The target is an Arm DNA-binding domain-containing protein from Pseudomonadota.

Target sequence: MPLTNVEIKSAQPREKEYVMSDGAGLVVLIKPGGAKLWRYRYSMNGKKQKLSLGSYPEISLAQARVRAADARAKLAQGISPVRLS

Starting nanobody, numbered sequentially rather than by an antibody scheme: QVQLVESGGGLVQAGDSLRLSCAASGRTSILAVMAWFRQAPGKEREFVAAITWFLGTTYYADSVRGRFTISKDNAKNTVNLRMNSLKSEDTAIYYCAAATSPPAGLRFSDKAFYYWGQGTQVTVSS

Here is the predicted structure of the unmutated complex.
Amino acid sequence: MPLTNVEIKSAQPREKEYVMSDGAGLVVLIKPGGAKLWRYRYSMNGKKQKLSLGSYPEISLAQARVRAADARAKLAQGISPVRLS
Amino acid sequence: QVQLVESGGGLVQAGDSLRLSCAASGRTSILAVMAWFRQAPGKEREFVAAITWFLGTTYYADSVRGRFTISKDNAKNTVNLRMNSLKSEDTAIYYCAAATSPPAGLRFSDKAFYYWGQGTQVTVSS
């Protein structure tokens, strides 16, 4: 189930960090301190990996989806999706 | 909203190298991909190379793979095309283009790009 801007904006911190999933490996991590962090989760060589895509709201949901798609395309080419300078 | 300005074109001899630059200004945060296209007289505009804005993933047309290198400078919002081992067949007007979404299926059609520069002439004499 894809996220909406309203869901992310209204998401409240909890005692423990939690994620809300947009699908296709994109999640937003809600920290107890209130930070909202975009992550792309994937598997490579049998190991689970994660890539930081920035923070909400500086990076919007639309921008996070573009960044996740970039990472997904690199992974489809067999290349580790890491940020180059 | 986004402006693209090419520079670096000129007249060179076959076998020479040349570096094109494309400066992006305005609302560059909405960009997903930048690309170079070229058009020779009497021919359709064709894809040359592309680079994604976030991760710098590169794509090349087969005709230039191994000879051309696309890169970006995040601090200057510029994309560069270093063209080595130039051939007379590389003679064209080179255009910088940008889009807010990656093209469907990673097919780099000129129709997928909304922002365009004015073009810079590259002429390779043999």

All structures and binding outcomes here are computed predictions, and none was measured in the laboratory.

The first design combined F54K and T57D in the binder's CDR2. F54 had rested against the target's L53, R67 and R83, while T57 had hydrogen-bonded to the target's D70 and leaned on K74. Together, the substitutions were predicted to impair binding severely. No reliable binding pose emerged. Charge repulsion is a plausible reason, since the lysine would face two arginines and the aspartate would face D70, but the two effects could not be separated.

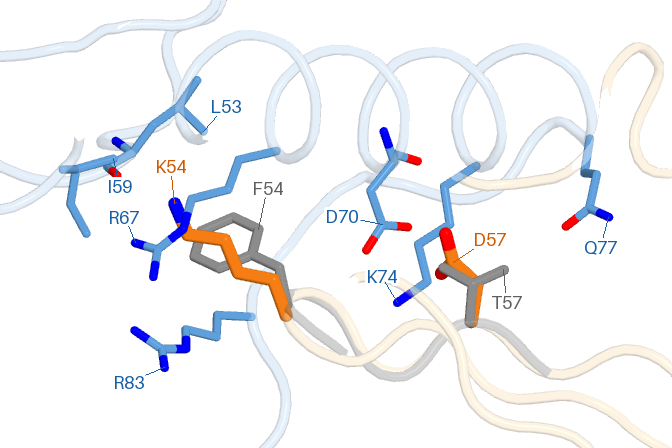
F54K and T57D laid onto the earlier pose near the target's L53, R67, D70, K74 and R83, with old side chains in gray, new ones in orange and target residues in blue. Here and below, any dashes link polar atoms that lie close in one sampled model; only those that persist from model to model count as bonds in the text.

The next design returned to the starting sequence, still the working design, and made L55Y. This CDR2 leucine had nestled among the target's D70, A71, K74 and R83, with its backbone hydrogen-bonded to D70 and K74. Introducing L55Y decreased the predicted affinity. The binder could not be placed with confidence, perhaps because a long, rigid ring fits poorly in a space suited to leucine.

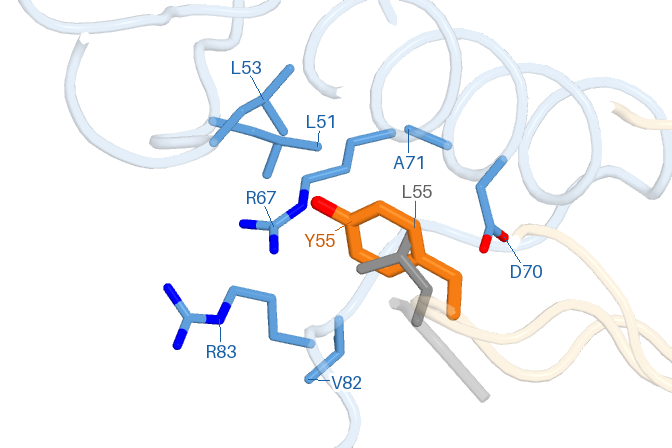
L55Y with the target's L51, L53, D70, A71 and R83.

T52R and T57Y then replaced the two CDR2 threonines that hydrogen-bonded to the target's D70. Per the model, binding moved downward relative to the working design. The pose became uncertain. Arginine might seem a natural partner for aspartate, but both new residues are much larger than threonine and probably could not reproduce its short-range hydrogen bonds.

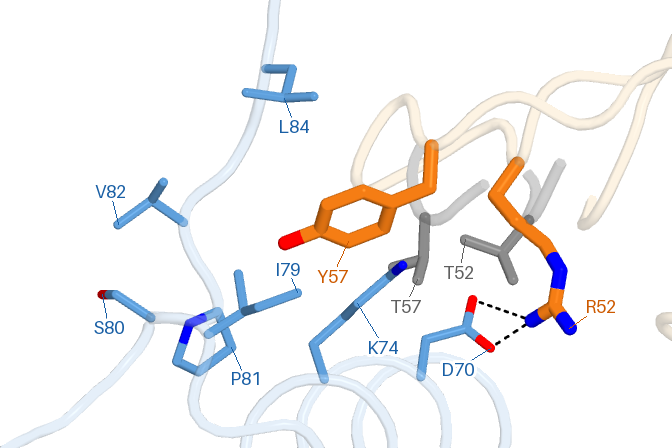
T52R and T57Y with the target's D70, K74, P81 and V82.

Another design paired S29T with T52D. S29, in CDR1, had only grazed the target's Q63, whereas T52 had lain against D70 and hydrogen-bonded to it. The double mutant was expected to bind far less avidly than the working design. It had no dependable pose. T52D is the likelier culprit, since it would turn a hydrogen bond into a meeting of two negative charges, though it was not tested alone.

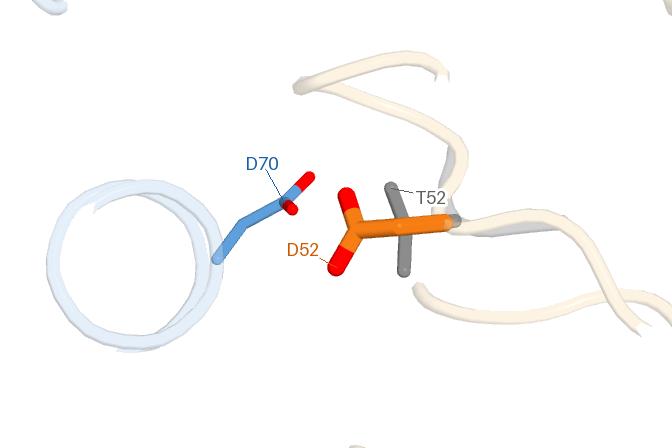
T52D laid onto the earlier pose beside the target's D70.

F54M exchanged the binder's ring beside the target's L53, R67 and R83 for a flexible, sulfur-containing chain. The computed affinity trailed that of the working design. Again the complex was poorly defined. Methionine is hydrophobic and uncharged, so the result suggested that the site wants something more specific, probably a flat aromatic face to lie against the arginines.

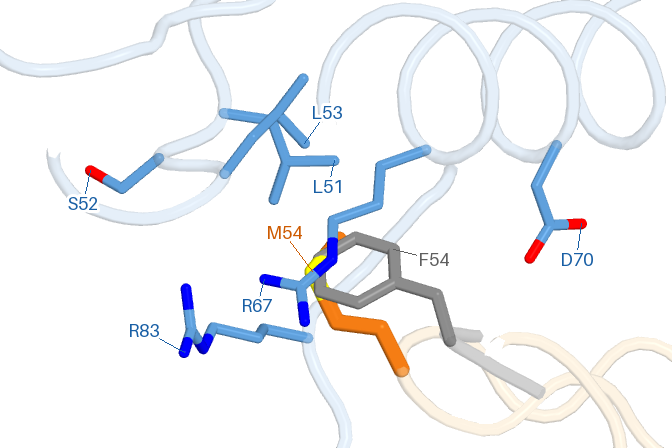
F54M with the target's L53, R67 and R83.

In CDR3, L106W replaced a leucine that had just brushed the target's A73. There was reason to expect stronger binding from this substitution. The tryptophan lay against A69, D70 and A73 of the target helix. Alanines leave a low, nonpolar patch on a helix, and the broad indole ring probably covered surface that leucine could hardly reach. L106W entered the working design.

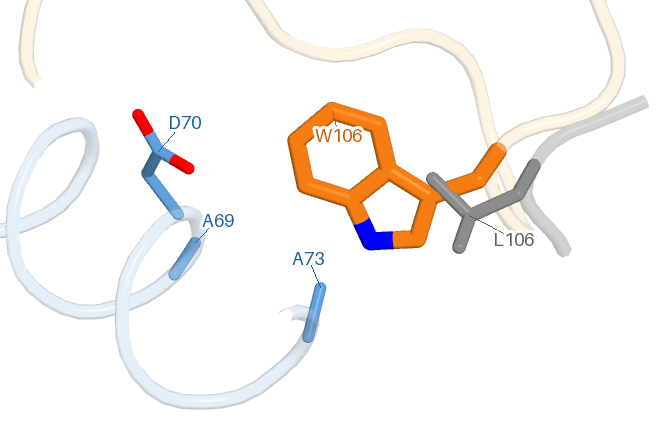
L106W with the target's A69, D70 and A73.

S29D and L55E came next. In the updated working design, the backbone of S29 hydrogen-bonded to the target's Q63, and L55 was surrounded by the target's L51, D70, A71, P81, V82 and R83. In this binder, the pair was predicted to impair binding greatly. No credible pose was found. A glutamate at position 55 would bury a charge among largely nonpolar groups and close to D70, which could explain the loss, although S29D may have contributed.

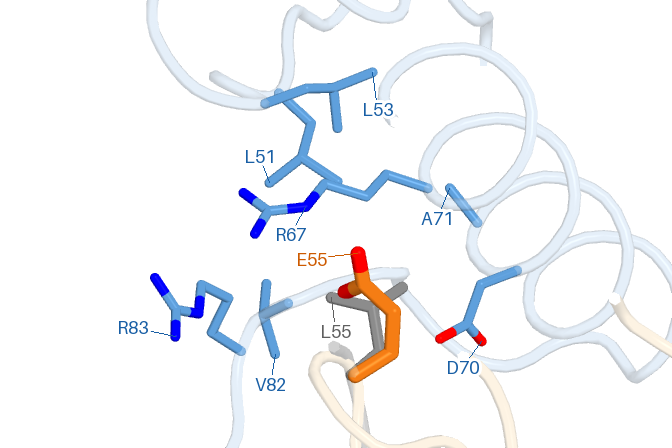
L55E laid onto the earlier pose among the target's L51, D70, A71, V82 and R83.

W106G removed the binder side chain that covered the target's A69, D70 and A73. Introducing it sharply decreased the modelled affinity. The glycine made no lasting contact with the target, and the binder's L55 also lost touch with the target's L51. Beyond giving up the ring's contact area, glycine may have loosened CDR3.

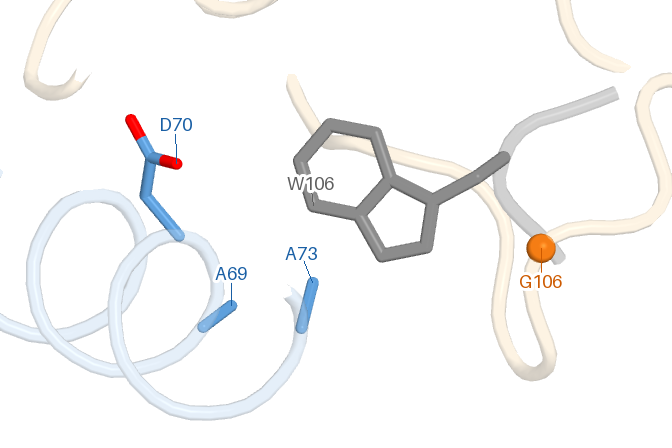
W106G with the target's A69, D70 and A73.

F54L put a branched aliphatic residue in place of the ring that met the target's L53, R67 and R83. Predicted binding moved downward from the working design. Leucine reached the same three residues and formed a backbone-to-backbone hydrogen bond with the target's L84, but the pose shifted. The binder's S29 gained hydrogen bonds to the target's E58 and R67, and framework residue K72 met L84. Meanwhile, the binder's L55 lost its backbone bond to D70 and its contact with P81, and W106 left A73. The new peripheral contacts apparently did not repay those lost at the center.

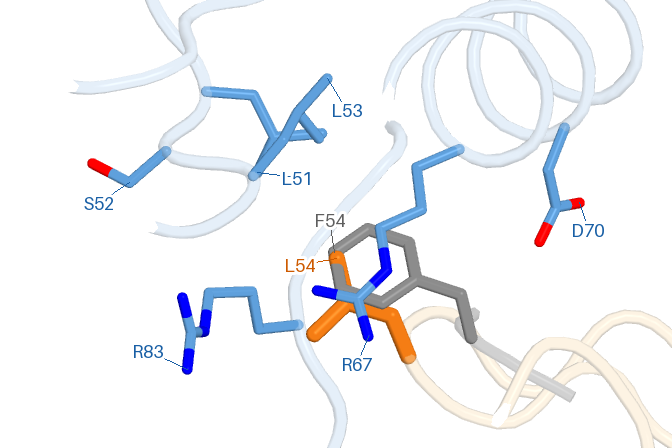
F54L with the target's L53, R67 and R83.

G56I added a side chain to a CDR2 glycine that had made only glancing contact with the target's L84. This mutant was expected to bind less avidly than the working design. The isoleucine did settle against L84, but the neighboring binder residue, L55, lost contact with the target's P81. A bulky, beta-branched residue may have strained the loop that positions L55.

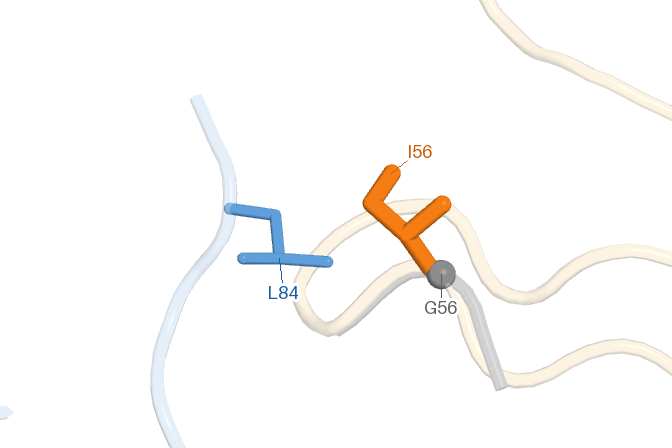
G56I beside the target's L84.

The following design combined L55A and Y59I in CDR2. L55 had filled the hollow around the target's L51, A71 and P81, while Y59 had skimmed the target's A73 and Q77. The predicted affinity fell far short of the working design's. The binder's placement was unresolved. Alanine would leave most of the hollow empty, a likely cause, though the share due to Y59I remained unknown.

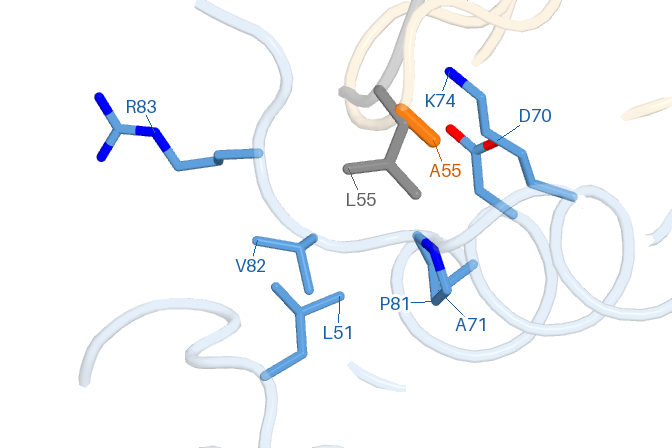
L55A with the target's L51, D70, A71, K74, P81 and R83.

W106V substituted a small hydrophobic residue for the tryptophan lying over the target's A69, D70 and A73. The calculations gave reason to expect weaker binding. Valine made no persistent contact with the target. With leucine, glycine and valine all predicted to be inferior to tryptophan, reach and surface area seemed to matter at position 106, beyond hydrophobicity alone.

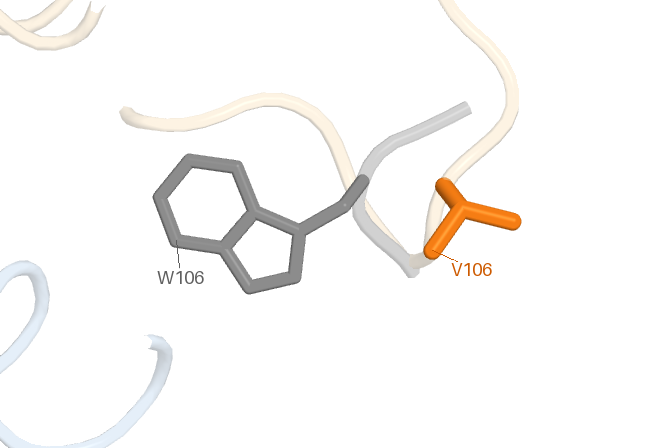
W106V with the old binder laid onto the new pose and no target residue close enough to be drawn.

T52S and L55T made two CDR2 side chains smaller. T52 had hydrogen-bonded to the target's D70, and L55 had occupied the hollow next to it. When introduced together, they were predicted to impair binding heavily. No trustworthy pose resulted. Serine keeps a hydroxyl, whereas threonine is both shorter and more polar than leucine, so suspicion fell mainly on L55T. The pairing left open whether serine would be tolerated at position 52.

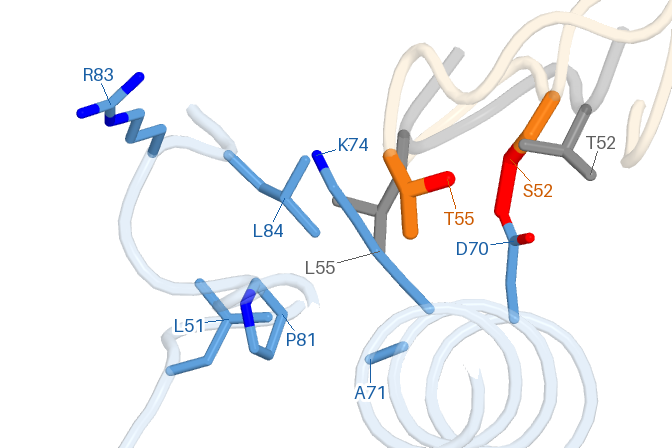
T52S and L55T with the target's L51, D70, A71, K74 and P81.

F54L was then revisited alongside I30L. In CDR1, I30 had been in marginal contact with the target's Q63, and F54 had sat against the target's L53, R67 and R83. Introducing both greatly decreased the computed affinity. The binder's L30 only grazed the target's E58 and Q63. L54 behaved much as before, bonding to the backbone of L84, while L55 and W106 lost the same central contacts. The predicted drop exceeded that for F54L alone, suggesting an added cost from I30L that its faint contacts did not explain.

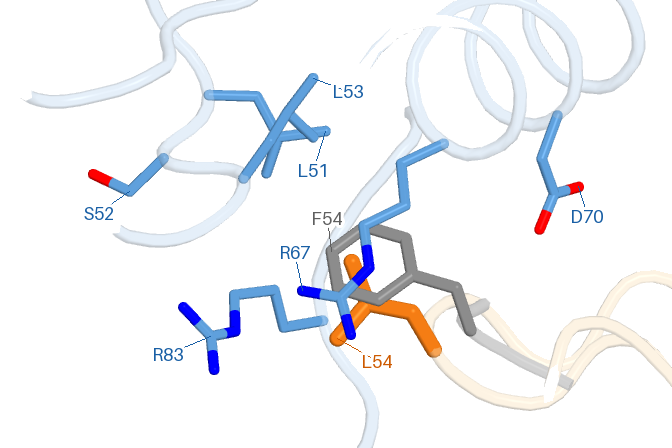
F54L with the target's L51, L53, R67 and R83.

G56D and P102L altered two loops at once. G56 in CDR2 had been just within reach of the target's L84, and P102 in CDR3 had rested on the target's V66. Per the model, binding moved upward relative to the working design. L102 spanned both V66 and A69, while D56 lightly touched the target's K74 and L84. The binder's F54 gained a backbone hydrogen bond to R83, although W106 lost contact with D70. Leucine may have covered more of the nonpolar helix face, and aspartate may have suited the positive charge of K74, but neither could be credited alone. Both were carried forward.

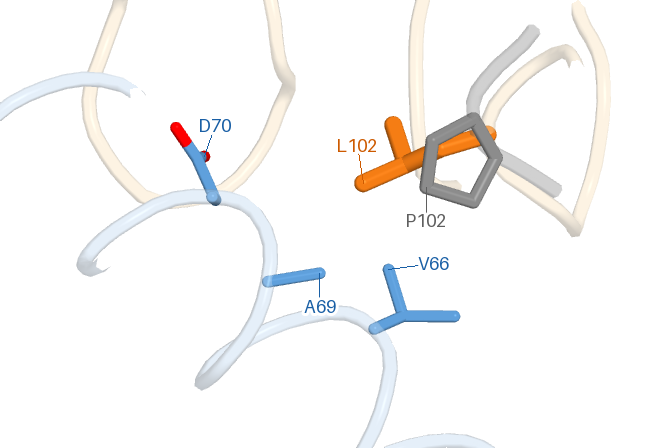
P102L with the target's V66, A69 and D70.

I30G and Y59A trimmed two binder side chains at the rim of the interface. I30 had brushed the target's Q63, and Y59 had brushed A73 and Q77. The double mutant was expected to bind more avidly than the working design. G30 still grazed Q63 and A59 made no stable contact, but their surroundings changed. The binder's T57 now pressed against the target's A73 and K74, and the backbone of T58 hydrogen-bonded to Q77, while L102 lost V66. Removing bulk may have let CDR2 settle closer to the helix, though the roles of the two substitutions were not isolated. Both joined the working design.

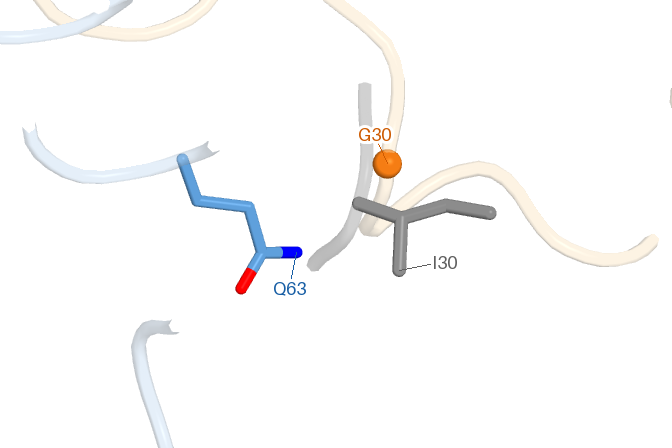
I30G beside the target's Q63.

The next design carried A32G and A59H. A32 in CDR1 now only skimmed the target's V66, and A59 had no regular partner on the target. The modelled affinity trailed that of the working design. G32 remained near V66, and H59 found no partner either. The binder's S29 gained a backbone hydrogen bond to the target's R67 and L102 regained V66, but T57 lost A73 and T58 lost its bond to Q77. This partial reversal fitted the idea that a ring at position 59 holds CDR2 off the helix, although A32G could also have been responsible.

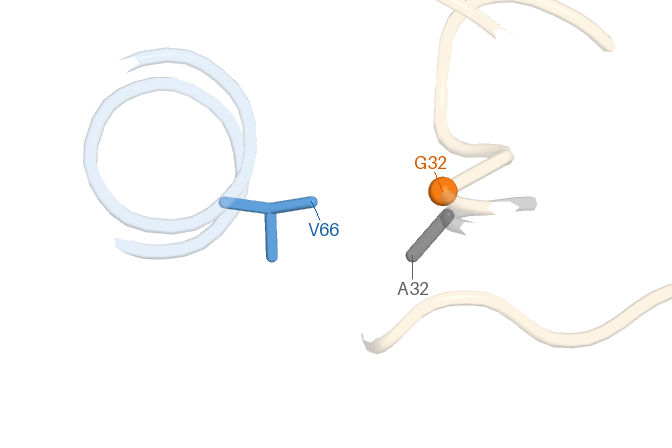
A32G beside the target's V66.

D56G restored the original CDR2 glycine and was combined with S109R in CDR3. D56 had lightly touched the target's K74, while S109 had made no consistent contact. There was reason to expect that the pair weakened binding. G56 grazed the target's D70 and K74, and R109 stayed unengaged, so the contacts explained little. Both substitutions make the binder more positive, which may be unfavorable against a site bearing R67, K74 and R83.

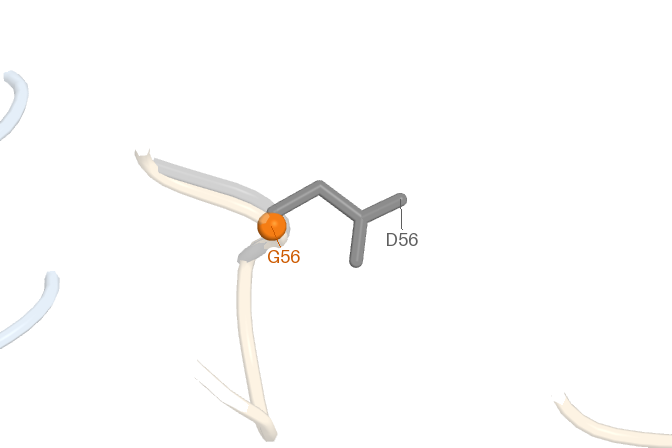
D56G, with no target residue close enough to be drawn.

K111S replaced a CDR3 lysine that had no sustained contact with the target. In this binder, it was predicted to have essentially no effect on binding. The serine also stayed clear of the target, so removing a positive charge here apparently mattered little. The substitution was not kept.

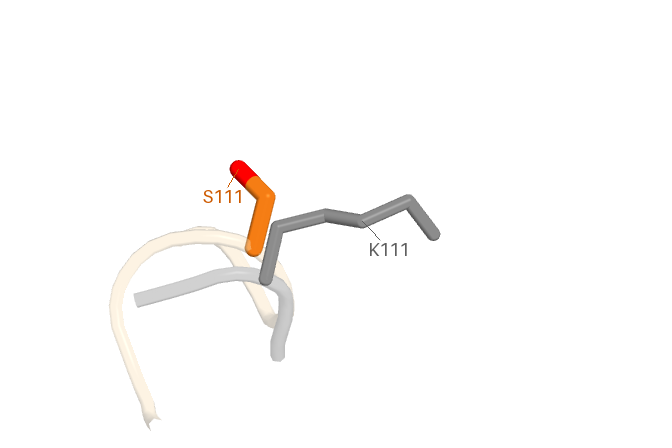
K111S, with no target residue close enough to be drawn.

The best design overall therefore carried I30G, G56D, Y59A, P102L and L106W. It had a confidently modelled interface and was predicted to bind far better than the starting nanobody.

Final sequence: QVQLVESGGGLVQAGDSLRLSCAASGRTSGLAVMAWFRQAPGKEREFVAAITWFLDTTAYADSVRGRFTISKDNAKNTVNLRMNSLKSEDTAIYYCAAATSLPAGWRFSDKAFYYWGQGTQVTVSS

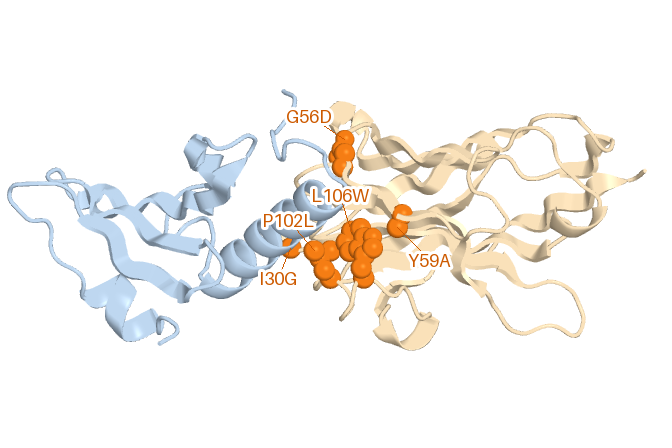
The whole final complex, with the target in pale blue, the binder in pale orange and side chains that differ from the start as orange spheres.

For this target, the predictions favored a binder anchored by CDR2 around the target's D70. Threonines at binder positions 52 and 57 supplied short hydrogen bonds to that aspartate. Phenylalanine at 54 lay against the target's L53, R67 and R83, and neither methionine nor leucine matched it. Leucine at 55 filled the hollow formed by the target's L51, D70, A71, P81 and R83, with its backbone bonded to D70 and K74, and every design with a larger, smaller or charged residue there fared worse.

Around that core, the predictions favored large hydrophobic CDR3 residues over the target's helix, with L102 on A69 and D70 and W106 on A73. The evidence was clearest for the tryptophan, which was tested alone. Leucine at 102, aspartate at 56 and small residues at 30 and 59 were supported only in pairs, the small residues accompanying a backbone hydrogen bond from the binder's T58 to the target's Q77. The predictions argued against acidic or bulky residues facing D70, a positive charge beside the target's arginines, a small side chain at 106, and new peripheral contacts gained at the cost of unseating the binder's L55.